# Fitting a minibinder to an acidic strand edge and its neighboring helix

An exposed strand edge offers a binder backbone hydrogen bonds, but glutamates scattered among its nonpolar side chains pose a problem: how to cover the greasy parts without stranding a charge away from water. The site here, on a predicted membrane protein from Suttonella ornithocola, combined such an edge with a helix and adjoining loops.

Target sequence: MKKMIGFNIALFALGGCAMQHGGTASANQVSEWGLYTYGHEVRVFQPCGSETEWWAEADKEGVSEALEKASMAKAEQVGKPYQAVLAKIRHTLPEKATDGFAESYDAAVTITAVELIEPNGVCRES

Starting 66-residue minibinder: SNDPNALYVVTIEYQGREYIATAPAKAVDNGEDYEAYIYLTEGLSDEDKQALQEKAKEEVERLKNQ

In silico complex, binder last:
Amino acid sequence: MKKMIGFNIALFALGGCAMQHGGTASANQVSEWGLYTYGHEVRVFQPCGSETEWWAEADKEGVSEALEKASMAKAEQVGKPYQAVLAKIRHTLPEKATDGFAESYDAAVTITAVELIEPNGVCRES
Amino acid sequence: SNDPNALYVVTIEYQGREYIATAPAKAVDNGEDYEAYIYLTEGLSDEDKQALQEKAKEEVERLKNQ
Repeated sequence: MKKMIGFNIALFALGGCAMQHGGTASANQVSEWGLYTYGHEVRVFQPCGSETEWWAEADKEGVSEALEKASMAKAEQVGKPYQAVLAKIRHTLPEKATDGFAESYDAAVTITAVELIEPNGVCRES
Repeated sequence: SNDPNALYVVTIEYQGREYIATAPAKAVDNGEDYEAYIYLTEGLSDEDKQALQEKAKEEVERLKNQ
């Protein structure tokens, strides 16, 4: 039982599967429909049926580019900036922001995935 | 979806890297031929881009059947 065992066991326990593995982060994520808007100083997600607006940034460049491109393409087509697109987005739980542009919103979320974008869609919940 | 501009969005892995792809939802749902758009593929060979296209279509079809 020499040196191979003693000291790394404590680090294994400190690795805390509940806090650092993706399971907790995945379990604390929501997938829902909402309106995404991109523009100058604007990155906002509004869940369908809600009046809340969240500052929303994606954690992957491809996800952010897909959403931003859709919002900007709609803005170009309509001829007006800040056009919302309907999307089914997975995101972290909302948390209050204490600085930056996010501070002026109800909360901030991280977008971790998007499954469907419907630029001309409307929120389906009646 | 009735939105003609609707897109499926998927994550695919290829050679140890993740890529995001979009596909026209109307064509996918109708079983029509289509090409996925795959983000951030600059510098990849034509062979790699074709492999990514095949993987993207696989993942889009899986999402459609979910």

All structures and binding outcomes were computed from modelled interfaces, and none was measured. Each mutant was built on and compared with the reference, meaning the best design up to that point.

At the start, binder L7 and V9 paired backbone to backbone with target I117 and E115. The binder's N-terminal loop lay against target E118 through N120, while its I20, Y39 and L40 faced the helix.

## The N-terminal loop and the second strand

With D3H/I20S introduced, binding was predicted to weaken. Binder D3 had touched target E118 and N120 and hydrogen-bonded to the N120 backbone, whereas histidine kept only E118. Serine traded isoleucine's contacts with target G62 and V63 for a hydrogen bond to the G62 backbone. Either loss could have mattered.

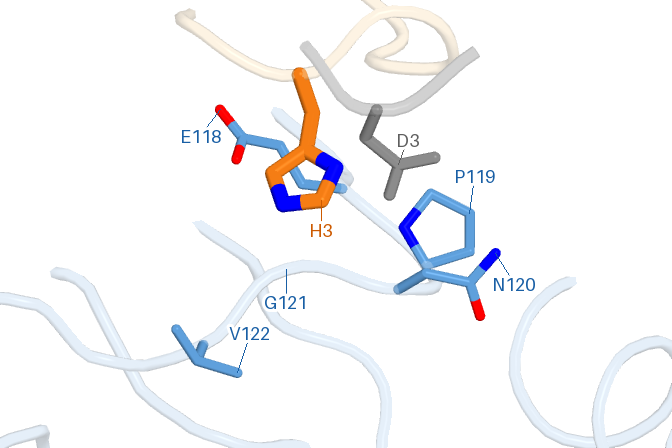
Binder edit D3H near target E118 through V122, with the old side chain gray, the new one orange and target residues blue. Dashes in these pictures mark polar contacts in a single prediction; a bond that most other predictions lack is treated as absent in the text.

D3G/L7M/I20V left the design a weaker predicted binder. Methionine kept the backbone bond to target I117 and added contact with it, and valine still met target G62 and V63. Glycine bonded to target E118 through its backbone but gave up N120, making it a plausible source of the decline.

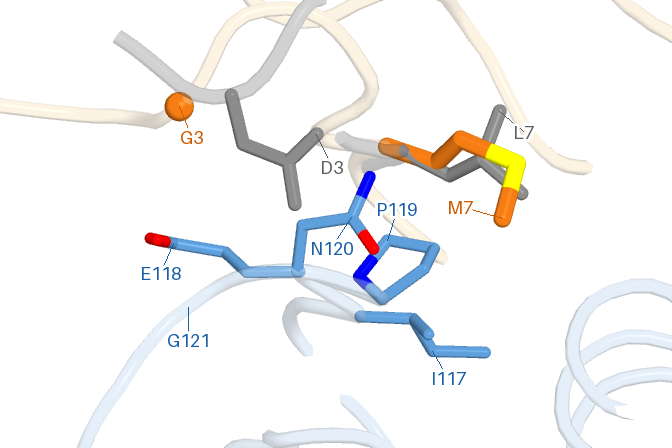
Binder edits L7M and D3G beside target I117 through G121.

When introduced alone, I20V improved predicted binding and was carried forward. Valine stayed against target G62 but lost V63, and the salt bridge from binder E18 to target K60 disappeared, so the contacts did not explain the gain. The result did point to D3G, L7M or both as the previous mutant's problem.

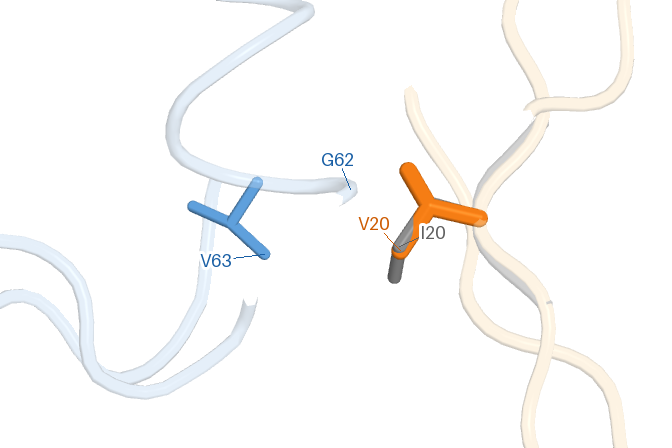
Binder edit I20V beside target G62 and V63.

## The paired strand and its flanks

Carrying V9T/Y37H/L40Q, the binder formed a far weaker predicted interaction than the reference. Threonine preserved the backbone bond to target E115 but lost valine's contact with target I117, perhaps because a hydroxyl suited that nonpolar neighbor poorly. Binder H37 also lost tyrosine's faint contact with target K69, while binder Q40 added a hydrogen bond to target E65. No single edit could be blamed.

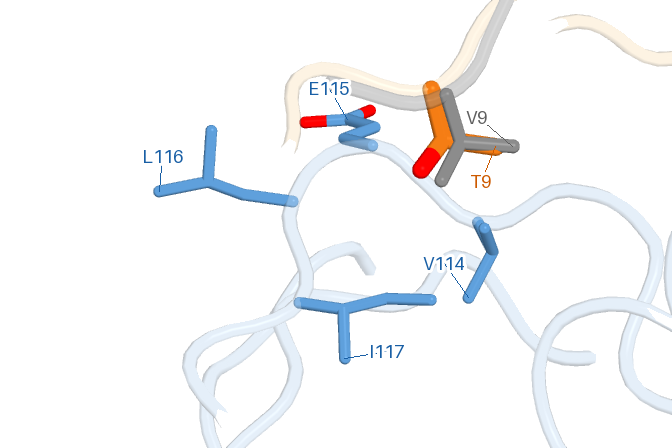
Binder edit V9T against target V114 through I117.

With S1A/Q66M in place, binding was expected to weaken. Binder S1 had hydrogen-bonded to target E118, which alanine only grazed. Binder position 66 had no lasting target contact before or after, so the lost hydrogen bond seemed the likelier cause.

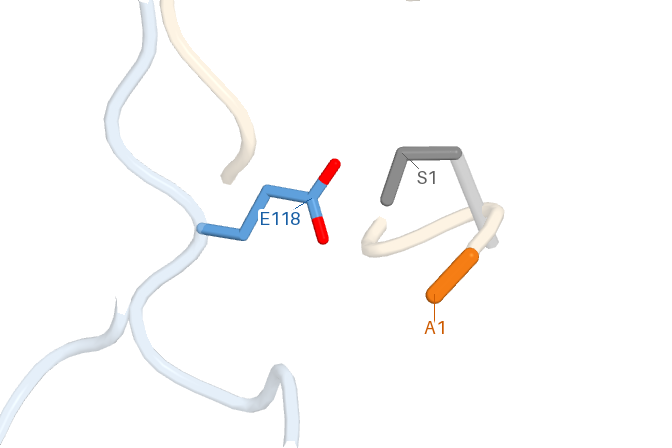
Binder edit S1A beside target E118.

Y8H/T22M made the design a much weaker binder in the prediction. Histidine still rested on target L116, methionine turned a marginal touch on target A66 into a firm one, and binder E18 regained its salt bridge. These contacts did not account for the drop, although a smaller, more polar ring may have covered the leucine less well.

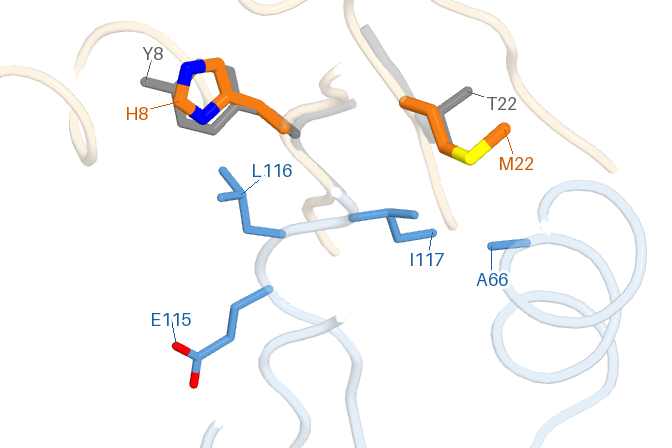
Binder edits Y8H and T22M with target A66 and E115 through I117.

Once introduced, N5D/T11I improved modelled binding, and both edits joined the reference. Aspartate kept the contact with target P119 and added a hydrogen bond to target N120. Where threonine had made no stable contact, isoleucine reached target K60 and A113, plausibly extending the strand's nonpolar surface. Binder V9 lost some contact with target E115, and the two edits' contributions could not be separated.

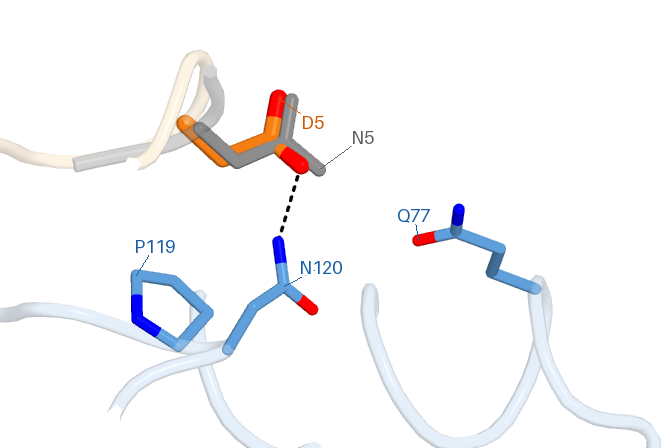
Binder edit N5D near target Q77, P119 and N120.

Carrying D3R/L7K, the binder was predicted to hold the target far more weakly than the reference did. It could not be placed reliably, so there were no new contacts to read. Binder D3 had hydrogen-bonded to target N120 and binder L7 had paired with target I117. Positive charge was apparently no substitute, even beside an acidic surface.

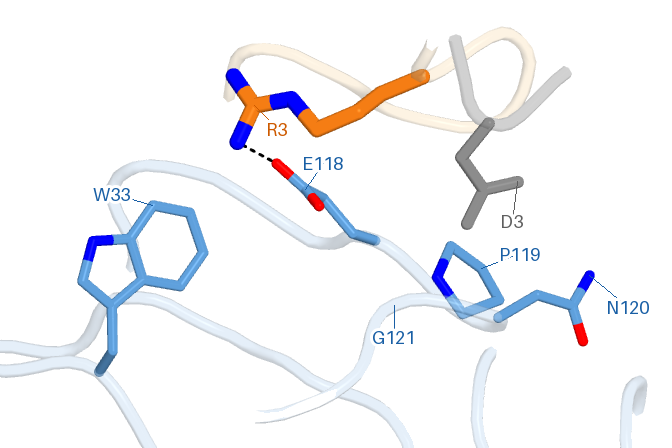
Binder edit D3R with target W33 and E118 through G121.

## The face against the helix

With E18G/Y39F introduced, predicted binding fell sharply. Phenylalanine kept tyrosine's contacts with target E65 and A66 and exchanged G62 for K69. Glycine gave up a faint contact with target K60, and binder I11 lost target A113. Glycine often destabilizes strands, so it may have loosened the binder's sheet.

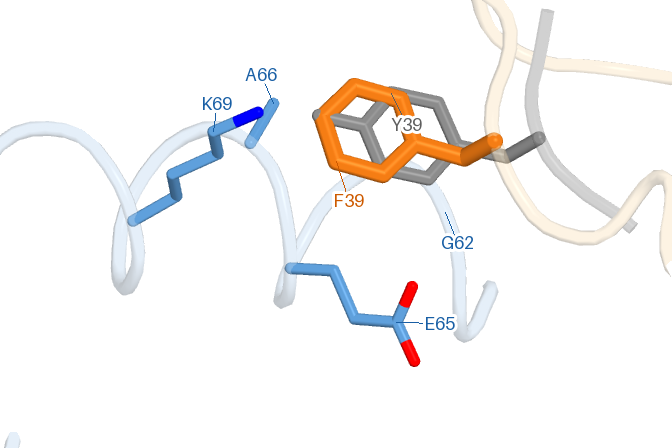
Binder edit Y39F beside target G62, E65, A66 and K69.

T22Q/Y39F/K55L left the design a stronger predicted binder, and it became the reference. The ring again moved from target G62 toward K69, whose long hydrocarbon stem can support an aromatic group. Binder Q22 only brushed target A66 and K69, and binder position 55 stayed out of contact. No edit was isolated, but the contrast cast further suspicion on E18G in the previous mutant.

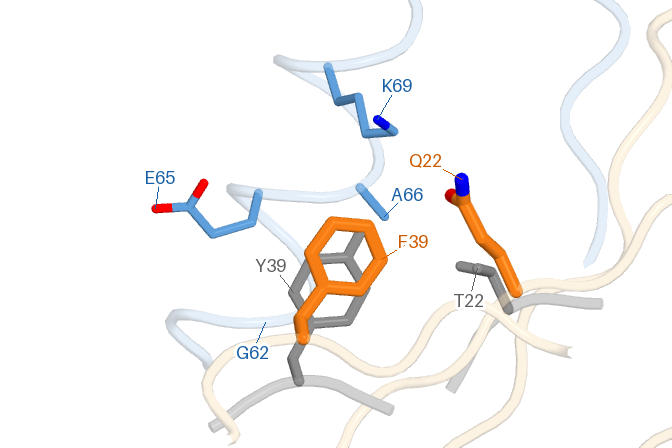
Binder edits Y39F and T22Q with target G62, E65, A66 and K69.

## The middle of the strand and the loops around it

When introduced alone, V9N severely impaired predicted binding. Valine had nestled against target V114 and I117. Asparagine kept the strand pairing and added a hydrogen bond to the V114 backbone, but lost I117. The binder shifted, and its I11, V20 and F39 lost target K60, V63 and E65, respectively. The extra hydrogen bond apparently could not repay the cost of putting an amide in a nonpolar seat.

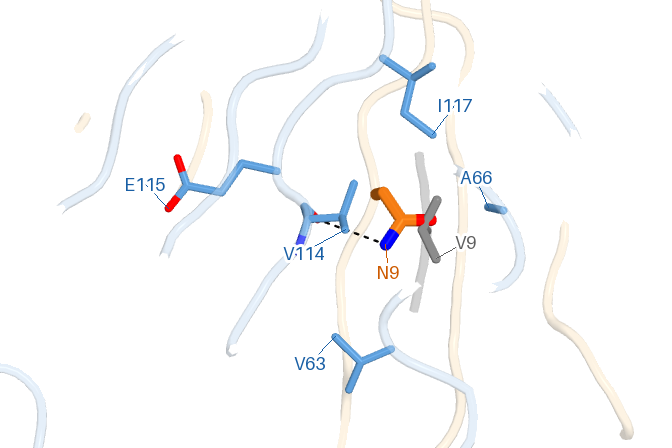
Binder edit V9N among target V63, A66, V114, E115 and I117.

Carrying D3Q/Q22R/F39L, the binder formed a far weaker modelled interaction than the reference, and no dependable arrangement emerged. The edits replaced both the aspartate bonded to target N120 and the ring lying on the target helix, so separate anchors may have failed together.

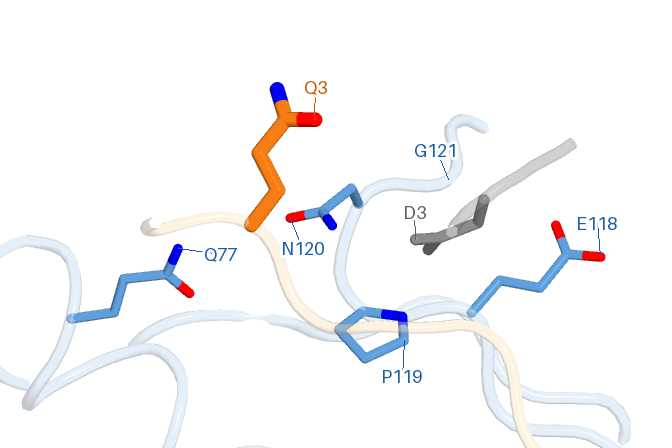
Binder edit D3Q, with the mutant laid onto the earlier design's pose, near target Q77 and E118 through G121.

With L7Y/L63R in place, binding was predicted to weaken. Tyrosine kept the backbone bond to target I117 and added nothing. Binder L63 had leaned on target E115, which arginine scarcely reached, so a contact may have been sacrificed with no salt bridge in return.

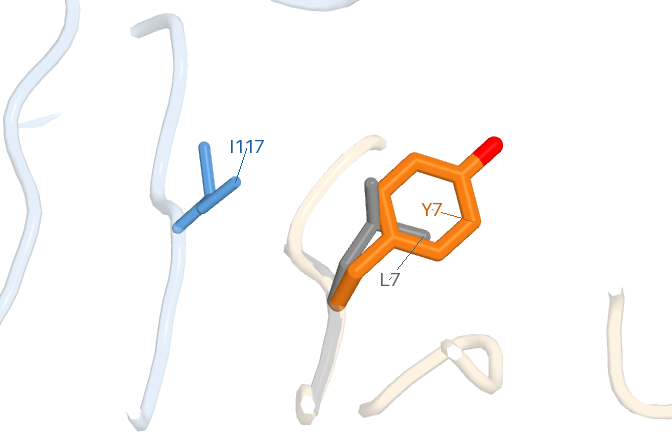
Binder edit L7Y beside target I117, with the old binder laid onto the new pose.

D3E/F39Y left the design a far weaker predicted binder. Glutamate kept the charge but only skimmed target Q77 and N120, while tyrosine met target G62 and E65 and lost A66 and K69. The binder shifted, breaking the hydrogen bonds from its S1 to target E118 and its D5 to target N120. Side-chain length at position 3 may have mattered to the whole loop.

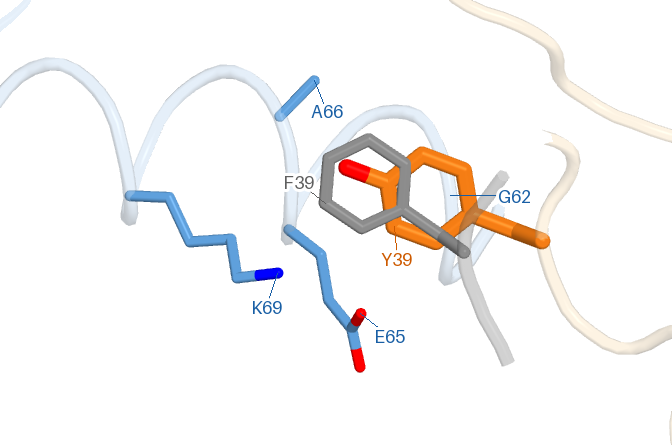
Binder edit F39Y against target G62, E65, A66 and K69.

## The rim of the interface

When introduced together, L40A/L63Y had little effect on predicted binding and were not kept. Alanine lost leucine's contact with target E61 and barely reached E65. Tyrosine hydrogen-bonded to target E115 and extended to L116. A loss and a gain may have cancelled, or neither mattered much.

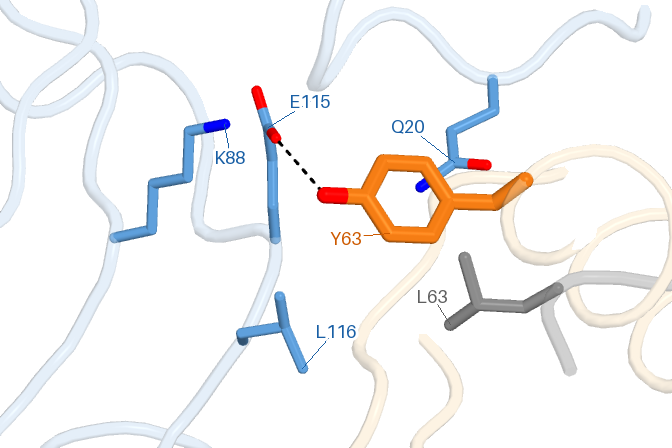
Binder edit L63Y near target Q20, K88, E115 and L116.

Carrying Y8F/R62Y, the binder roughly matched the reference in predicted binding, and the reference stood. Phenylalanine still covered target L116, suggesting that the hydroxyl was dispensable. Binder Y62 reached target H21 and binder E59 hydrogen-bonded to target H21 and G22, with no net benefit.

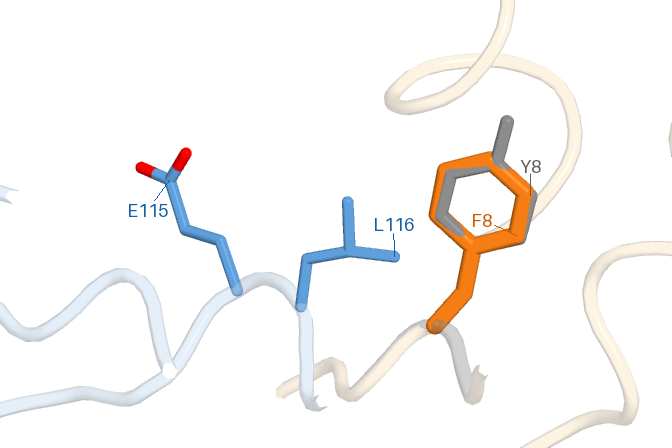
Binder edit Y8F beside target E115 and L116, with the old binder laid onto the new pose.

With Y37D/F39Y introduced, binding was expected to weaken. Aspartate, like the tyrosine before it, merely grazed target K69 and formed no salt bridge. Binder Y39 again exchanged target A66 and K69 for G62, consistent with a preference for phenylalanine, though not proof of one.

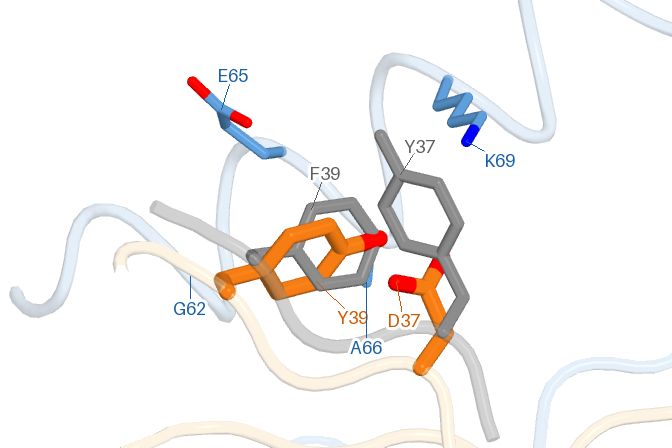
Binder edits F39Y and Y37D with target G62, E65, A66 and K69.

L40F left the design about as good a predicted binder as before and was not adopted. The ring kept target E61 and added G62 and E65, while binder V20 lost target V63. Extra contact at the rim may simply have displaced contact nearby.

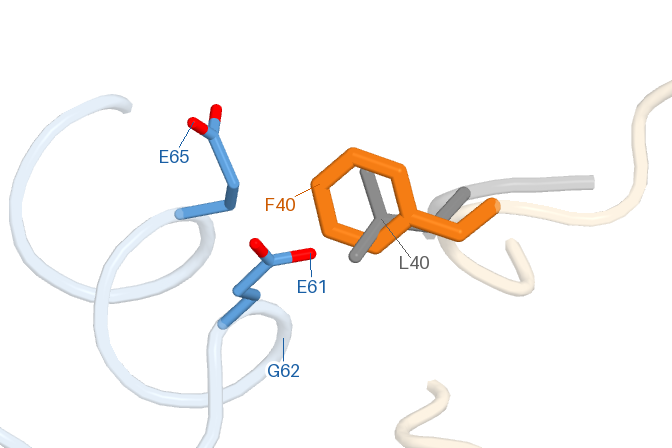
Binder edit L40F beside target E61, G62 and E65.

## The whole interface

The best design combined N5D/T11I/I20V/T22Q/Y39F/K55L and was predicted to bind far better than the start.

Final sequence: SNDPDALYVVIIEYQGREYVAQAPAKAVDNGEDYEAYIFLTEGLSDEDKQALQELAKEEVERLKNQ

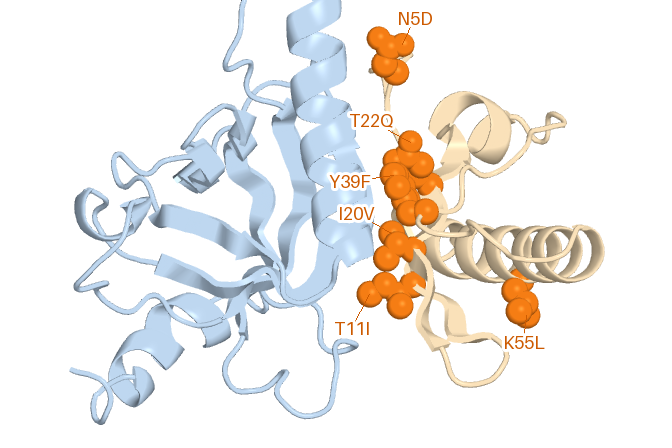
The final complex, with the target pale blue, the binder pale orange and side chains that differ from the start as orange spheres.

Along the target's strand edge, the predictions favored backbone pairing through binder L7 and V9, backed by nonpolar side chains. Valine at position 9, against target V114 and I117, had the clearest support. Tyrosine or phenylalanine at binder position 8 and isoleucine at 11 also fitted. Against the helix, they favored valine over isoleucine at binder position 20 and probably phenylalanine at 39. Near target E118 through N120, they favored short hydrogen-bonding side chains: binder S1, D3 and D5.

Binder position 40 tolerated nonpolar side chains of different sizes, and 63 appeared to accept leucine or tyrosine. Although most of the evidence came from combined edits, the predictions argued against polar residues at binder position 9, glycine in the second strand, replacing D3, and adding positive charge merely because the target was acidic.